Engineer: The target is a metal-binding protein from Pseudomonadaceae: MKNTRVRLANLMLVASIALPLFQSFSHAEEQLSIDVYRDANCGCCKNWVKHMQANGFEVHDHVETNMSAVKERLGVTPHLASCHTAVVNGKFAEGHVPAEQVKELAKRSDLAGMAVPGMVVGSPGMEYGDQQQPYQVLGLTKQGAEQIVAQYPQK

The starting minibinder has 65 residues: QFKSLKDEYEYIAFKNKLIEYNLNIEKLLKKGKIEEAEKQIKKFKELFKSKKSKRYFKIYLKEQQ

Predicted complex (target, then binder):
Amino acid sequence: MKNTRVRLANLMLVASIALPLFQSFSHAEEQLSIDVYRDANCGCCKNWVKHMQANGFEVHDHVETNMSAVKERLGVTPHLASCHTAVVNGKFAEGHVPAEQVKELAKRSDLAGMAVPGMVVGSPGMEYGDQQQPYQVLGLTKQGAEQIVAQYPQK
Amino acid sequence: QFKSLKDEYEYIAFKNKLIEYNLNIEKLLKKGKIEEAEKQIKKFKELFKSKKSKRYFKIYLKEQQ
């Protein structure tokens, strides 16, 4: 009986205090933020913003008058270029990149960005009936190497 | 055939707008929304008014050959 009840009381007190701290760590889960740069009158850009919002992104939408300067600053070369340019964790997401790949990009420290070049029918925000063009999501490394990150339709 | 890197980016932006207008007009016509399609056609024609956009359209047409 020597000190056993005092130790049990202290353990119960510590456990009670720890529960609030555990809940605080659960509330620290990061929501991804994304900045989207686009022309004022871009319907497919607005649809892509909705796709990102539906997938849990906090979207900051920016209307730009000089999109070429944005793309040049971010390292989006002309052959990667699309109608809008987004930035997540300092990396570019160019065009109608699916939210799955944008979430991957947010975690990839080896990449400068990802792109779906041009205007691909059936990509997110480019839904026009039942039409689906096959396409690739391209990744650009910080060293300037290009890689295929994903292919659509998925297998 | 581009005067600068900025000119090349602007040409690509022109192509993307051209594609979007064509797709939107086709969608409206398929839905029988004729009045809305006519409004989009008027906006589409505005795309070609400048000397720069006419030059871009010539470049685009050569790429289709």
């Amino acid at each position: 009986m020597k000190n056993t009840r005092v130790r049990l009381a202290n353990l119960m007190l510590v456990a009670s205090i720890a529960l609030p701290l555990f809940q605080s760590f659960s509330h620290a889960e990061e929501q991804l933020s994304i900045d989207v740069y686009r022309d004022a009158n871009c319907g497919c850009c607005k649809n892509w913003v909705k796709h990102m919002q539906a997938n849990g992104f906090e979207v900051h939408d920016h209307v730009e008058t000089n999109m070429s300067a944005v793309k040049e600053r971010l390292g989006v070369t002309p052959h990667l270029a699309s109608c809008h340019t987004a930035v997540v964790n300092g990396k570019f997401a160019e065009g109608h990149v699916p939210a799955e790949q944008v979430k991957e990009l947010a975690k990839r420290s080896d990449l400068a960005g990802m792109a779906v070049p041009g205007m691909v029918v059936g990509s997110p925000g480019m839904e026009y009936g039942d039409q689906q063009q096959p396409y690739q999501v391209l990744g650009l490394t910080k060293q300037g190497a290009e890689q295929i990150v994903a292919q659509y339709p998925q297998k | 055939q581009f005067k600068s890197l900025k000119d090349e980016y602007e040409y690509i932006a022109f192509k993307n707008k051209l594609i979007e207008y064509n797709l939107n007009i086709e969608k409206l016509l398929k839905k029988g929304k004729i009045e809305e399609a006519e409004k989009q056609i008027k906006k589409f024609k505005e795309l070609f008014k400048s000397k720069k956009s006419k030059r871009y359209f010539k470049i685009y047409l050569k790429e289709q050959q």

Where do they meet?

Analyst: The binder's first helix runs from a target patch around Glu72 and Pro78, past Met119, to a loop carrying Tyr128. All structures are predicted, and each effect comes from comparing computed interfaces, not from measurement.

Engineer: With the start as the reference, what does Y9V/N16T do? Binder Tyr9 contacts target Ser68, Lys71, Glu72, Val76 and Pro78 and hydrogen-bonds to Val76's backbone. Binder Asn16 touches target Met119.

Analyst: The mutant ranks lower and has no reliable placement. Valine probably cannot span tyrosine's patch, though either substitution could be responsible.

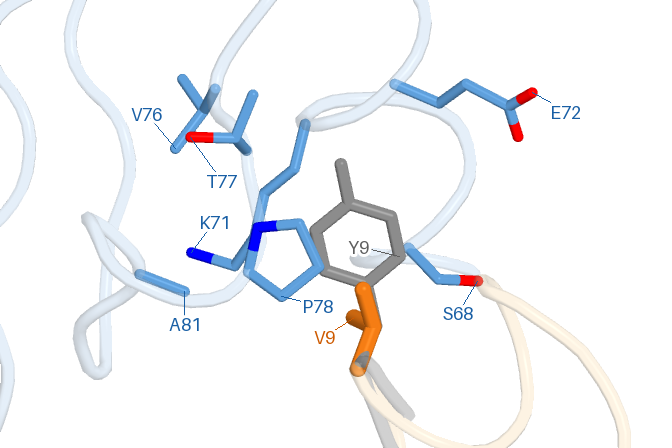
Y9V overlaid on the reference pose near target Glu72, Val76 and Pro78, with the old side chain gray, the new orange and target residues blue. Only one of the repeated predictions is pictured each time, with dashes for its possible hydrogen bonds; some don't hold up in repeat predictions, and the text doesn't count them.

Engineer: And E8L/I12N? Both original residues lie against target Pro78, and binder Ile12 also meets target Ala81.

Analyst: That pair is expected to hurt, and its binding mode is uncertain. Polar asparagine may be a poor partner for proline and alanine.

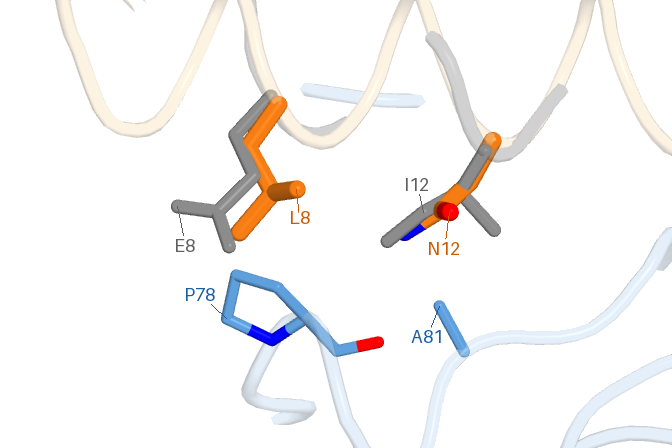
E8L/I12N on the reference pose beside target Pro78 and Ala81.

Engineer: What about I19K/E20W? Binder Ile19 rests on target Met119, while binder Glu20 touches target Cys44 and hydrogen-bonds to the Gly43 and Cys44 backbone.

Analyst: It scores far below the reference, with no dependable pose. Lysine brings charge to a hydrophobic contact, and tryptophan may crowd the neighboring loops.

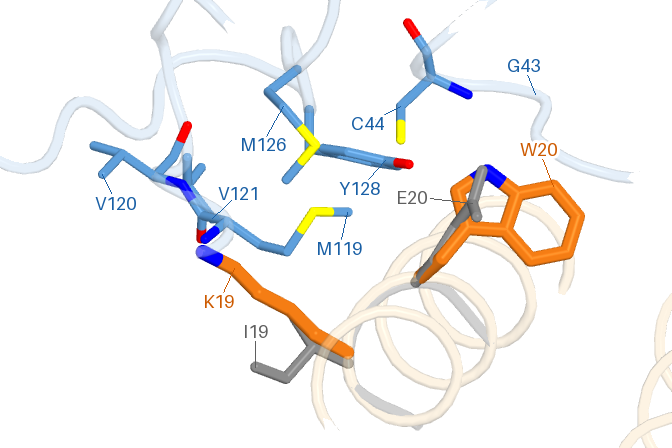
I19K/E20W on the reference pose near target Gly43, Cys44 and Met119.

Engineer: E8D/K17E changes binder Glu8, on target Pro78, and binder Lys17, which grazes target Asp39. What follows?

Analyst: It ranks about level, so the reference stays. Neither new residue holds a steady contact, but binder Lys30 now meets target Pro78 and binder Ile34 meets target Met67, perhaps compensating.

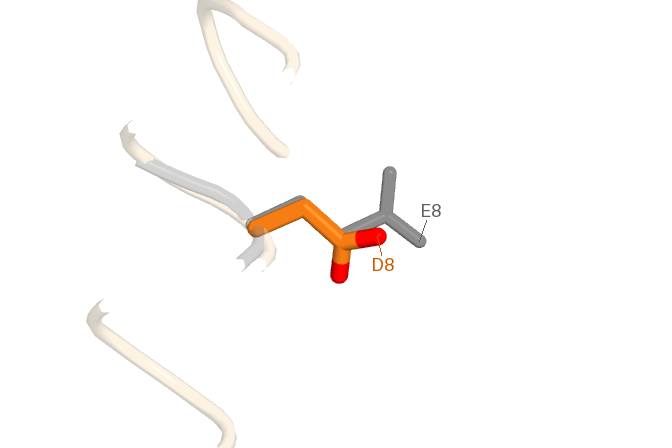
E8D, with the old binder overlaid on the new pose.

Engineer: How about Y9A/L23I? Binder Tyr9 covers the target's Val76 patch, and binder Leu23 contacts target Val121 and Tyr128.

Analyst: This is a much poorer predicted binder, lacking a clear placement. Alanine removes both ring and hydroxyl, a likely cost, although isoleucine's different branching could also matter.

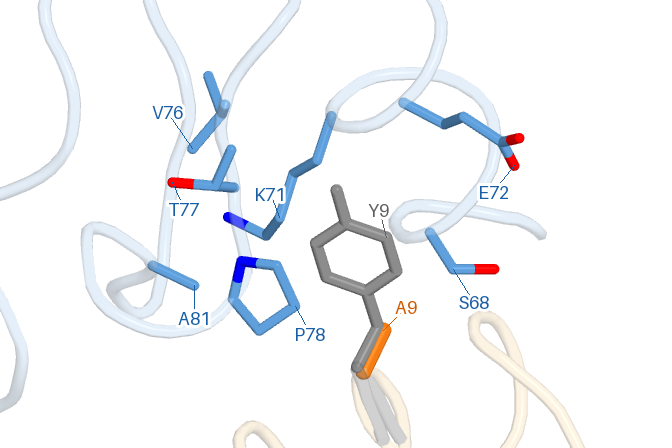
Y9A on the reference pose near target Lys71, Val76 and Pro78.

Engineer: What does N16D do alone, where asparagine touches target Met119?

Analyst: It is predicted to destabilize the complex, leaving the pose uncertain. Aspartate is nearly the same size, so its charge or the missing amide hydrogen-bond donor is the likely cause.

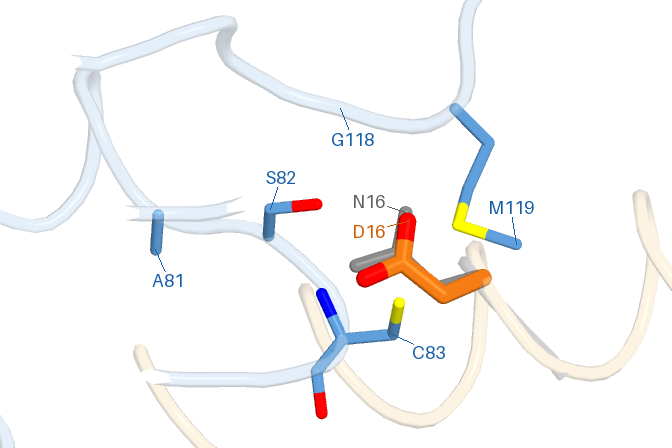
N16D on the reference pose near target Ala81, Gly118 and Met119.

Engineer: And Y9R/E20K? Both original residues hydrogen-bond to target backbone, the tyrosine at Val76 and the glutamate at Gly43 and Cys44.

Analyst: The mutant ranks far lower and cannot be placed with confidence. Lysine's side chain cannot accept hydrogen bonds as glutamate does, and flexible arginine probably replaces the ring poorly.

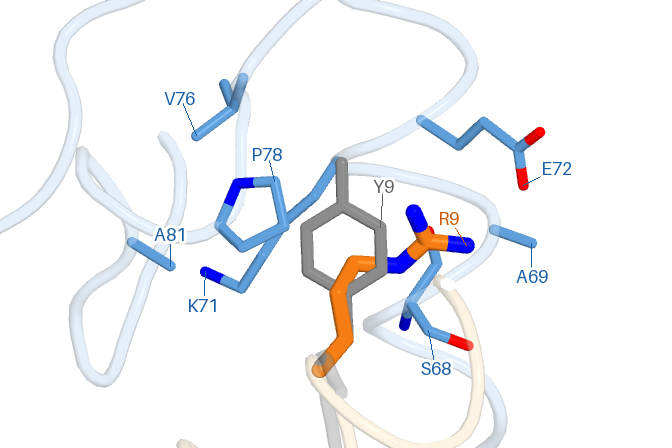
Y9R on the reference pose near target Lys71, Glu72 and Val76.

Engineer: Y9S/N24I replaces that same tyrosine and binder Asn24, which hydrogen-bonds to target Tyr128. How does it fare?

Analyst: It is expected to hurt badly, and no trustworthy pose emerges. Serine's hydroxyl presumably falls short of the target backbone, while isoleucine has no polar group to offer.

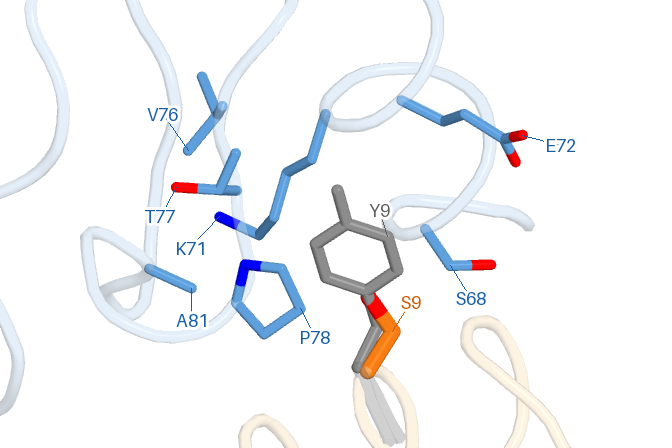
Y9S on the reference pose near target Ser68, Val76 and Pro78.

Engineer: What about E20N/F44M? Binder Glu20 bonds to target Gly43 and Cys44, while binder Phe44, in the second helix, has no consistent target contact.

Analyst: It scores above the reference and replaces it. The pose shifts, with binder Asn20 against target Met119 and binder Met44 still without a steady partner. A shorter, neutral residue at 20 may let the helix settle differently, but neither substitution is isolated.

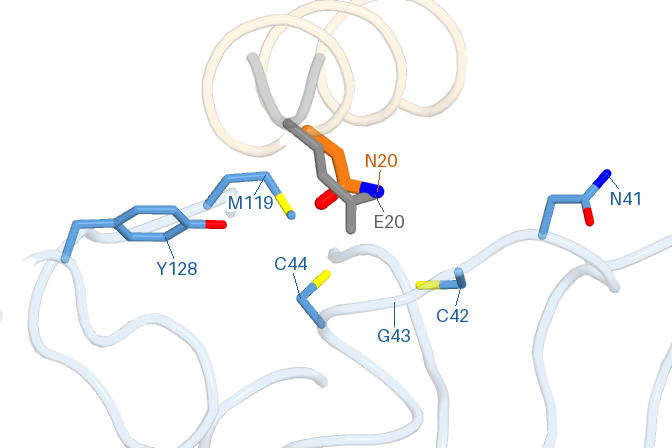
E20N among target Gly43, Cys44, Met119 and Tyr128.

Engineer: In this reference, binder Lys17 forms a salt bridge with target Asp39, and binder Lys6 brushes target Ser68. What does K6L/K17H do?

Analyst: It is predicted to destabilize the complex greatly, with the placement unresolved. Histidine is shorter and mostly neutral, so losing the salt bridge is a plausible cause.

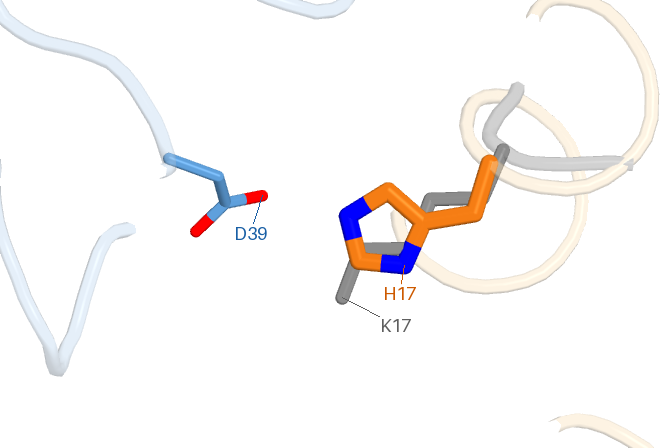
K17H on the reference pose beside target Asp39.

Engineer: And K27F/Q40V? Binder Lys27 leans on target Tyr128, and binder Gln40, in the second helix, makes no lasting target contact.

Analyst: This better predicted binder becomes the reference. Binder Phe27 contacts both target Tyr128 and Gly129, while binder Val40 gains no partner. The ring probably covers the loop more fully, although valine could contribute indirectly.

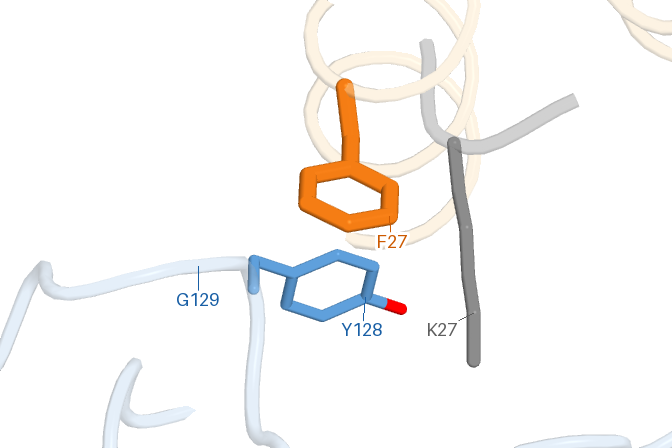
K27F beside target Tyr128 and Gly129.

Engineer: How about L5K/D7E? Binder Leu5 sits against target Glu72 and Pro78, whereas binder Asp7 has no regular target partner.

Analyst: It ranks much lower. Binder Lys5 only skims those two residues, and binder Glu7 remains unengaged. Lost hydrophobic packing seems to outweigh any attraction to the target's glutamate.

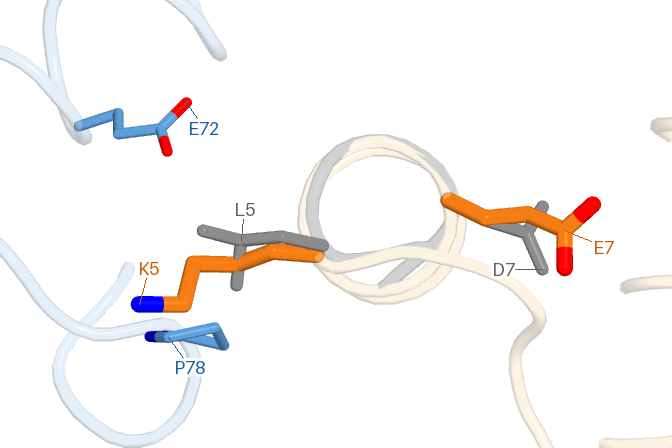
L5K/D7E with target Glu72 and Pro78.

Engineer: What of N16Y/I19G? Binder Asn16 now hydrogen-bonds to target Ala81's backbone and contacts Gly118 and Met119. Binder Ile19 shares that methionine.

Analyst: The pair scores far below the reference, without a credible pose. Tyrosine may be too bulky here, while glycine removes a packing side chain and tends to loosen helices.

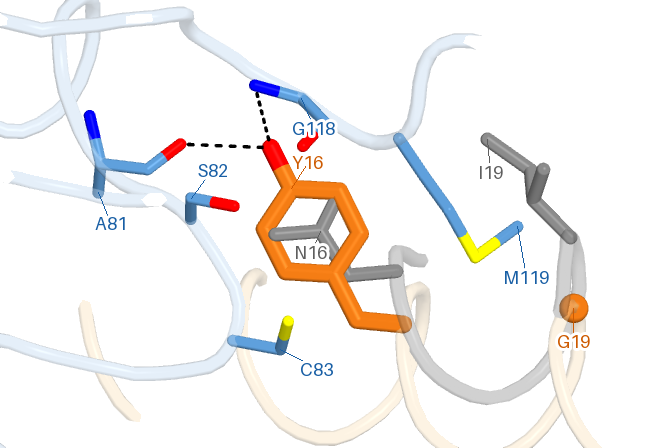
N16Y/I19G near target Ala81, Gly118 and Met119.

Engineer: And K6L/F27M? Binder Lys6 lightly touches target Ser68, and binder Phe27 covers target Tyr128 and Gly129.

Analyst: That is a poorer predicted binder. Leucine still brushes target Ser68, but methionine reaches only target Tyr128, and binder Leu5 loses target Glu72. Reduced packing may explain it. A pose survives with K6L here, which points toward K17H in the earlier pair.

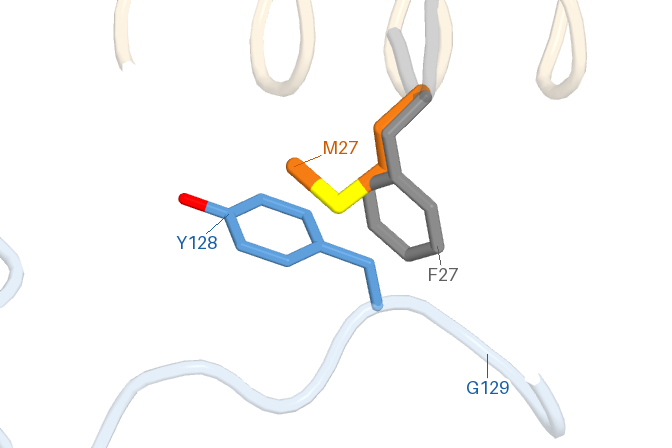
F27M beside target Tyr128 and Gly129.

Engineer: Y9I/N20E changes the tyrosine on the target's Val76 patch and binder Asn20, which now touches target Met119 and hydrogen-bonds to target Tyr128. What happens?

Analyst: It is expected to hurt severely, and the arrangement becomes uncertain. Isoleucine cannot supply tyrosine's hydrogen bond, and restoring glutamate may undo the shifted fit.

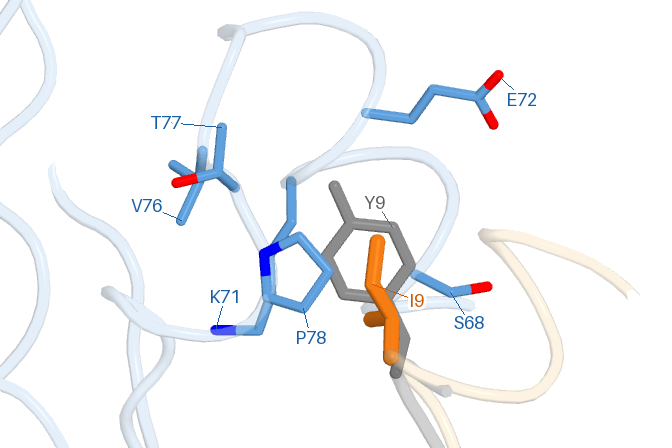
Y9I near target Glu72, Val76 and Pro78.

Engineer: What about I12H/N16W, where isoleucine meets target Pro78 and asparagine bonds to target Ala81?

Analyst: The mutant ranks far lower, with no convincing placement. Tryptophan probably overfills asparagine's space, and histidine makes a nonpolar contact more polar.

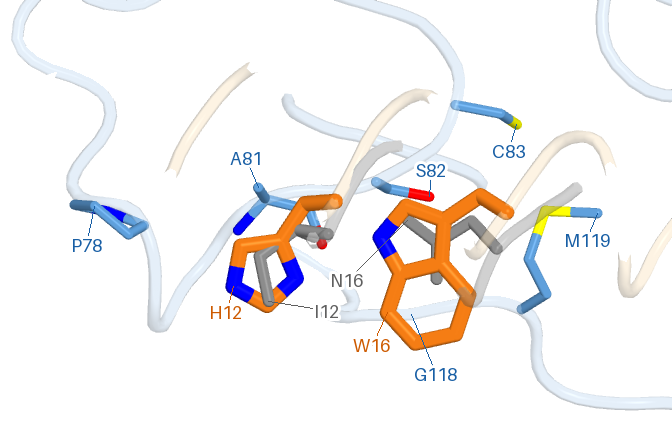
I12H/N16W near target Pro78, Ala81 and Met119.

Engineer: And L5M/F27L? The original leucine contacts target Glu72 and Pro78, and the phenylalanine contacts target Tyr128 and Gly129.

Analyst: It scores below the reference. Binder Met5 keeps only target Glu72, and binder Leu27 only target Tyr128. Both remain hydrophobic, suggesting that shape matters too.

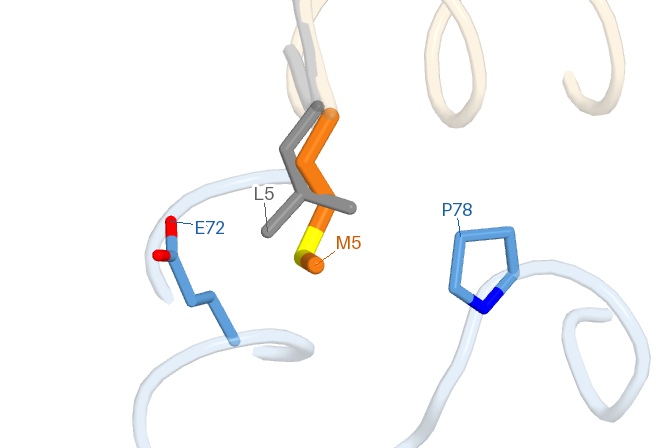
L5M beside target Glu72 and Pro78.

Engineer: How does E8M/N16H fare? Binder Glu8 touches target Pro78, and binder Asn16 engages target Ala81, Gly118 and Met119.

Analyst: It is a much poorer predicted binder. Methionine keeps target Pro78, and histidine contacts target Ser82, Gly118 and Met119 but lacks the Ala81 hydrogen bond. Binder Lys17 and Asn20 gain packing against target Asp39 and Cys44 respectively, while binder Tyr9 loses its packing against target Val76. Histidine may be nudging the helix out of place.

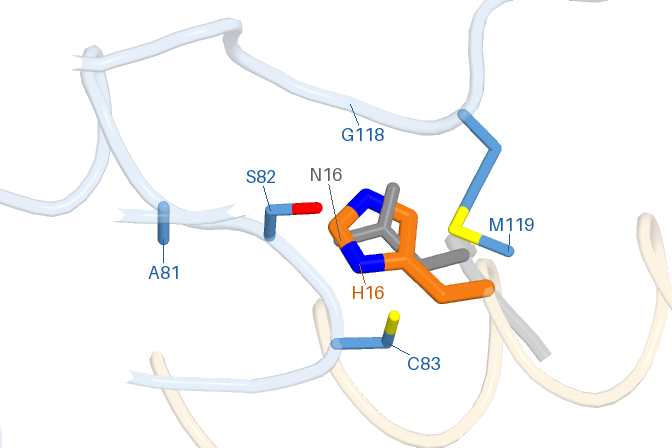
N16H among target Ala81, Ser82, Gly118 and Met119.

Engineer: What does N24D do alone? In the reference, binder Asn24 only grazes target Tyr128.

Analyst: It is predicted to stabilize the complex and becomes the reference. Binder Asp24 both hydrogen-bonds to and rests against target Tyr128, probably because a carboxylate is a strong acceptor for the tyrosine hydroxyl.

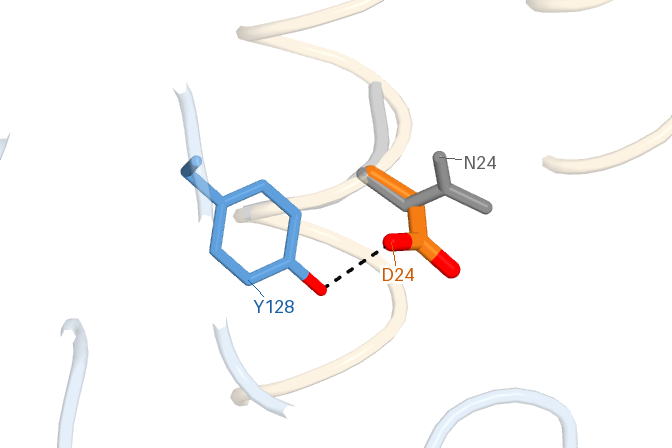
N24D beside target Tyr128.

Engineer: Which design ranks highest overall?

Analyst: The one carrying E20N/N24D/K27F/Q40V/F44M, which scores far above the start and has a confidently predicted interface: QFKSLKDEYEYIAFKNKLINYNLDIEFLLKKGKIEEAEKVIKKMKELFKSKKSKRYFKIYLKEQQ

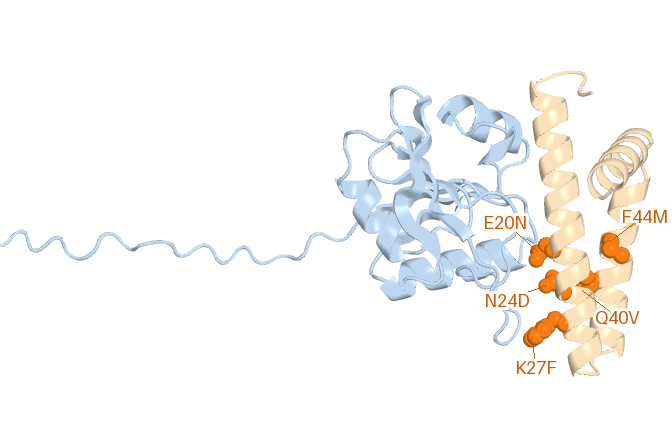
The final complex, with the target pale blue, the binder pale orange and side chains that differ from the start as orange spheres.

Engineer: So what does this target want from a binder?

Analyst: The predictions favor one helix combining close packing with well-placed polar groups. At one end, binder Leu5, Tyr9 and Ile12 cover the target surface around Glu72, Pro78 and Ala81, with the tyrosine also bonding to backbone. In the middle, compact, neutral amides at binder positions 16 and 20 join hydrophobic Ile19 around target Met119, while binder Lys17 pairs with target Asp39. At the other end, binder Leu23, Asp24 and Phe27 offer target Tyr128 an aliphatic surface, an acceptor and an aromatic ring.

They disfavor replacing binder Tyr9, putting bulk or negative charge at 16, placing polar residues at 5, 12 or 19, and giving up the ring at 27. Only N16D and N24D are isolated, so the other preferences are inferred from pairs. Those two show that the same substitution can be expected to hurt or help, depending on what it faces.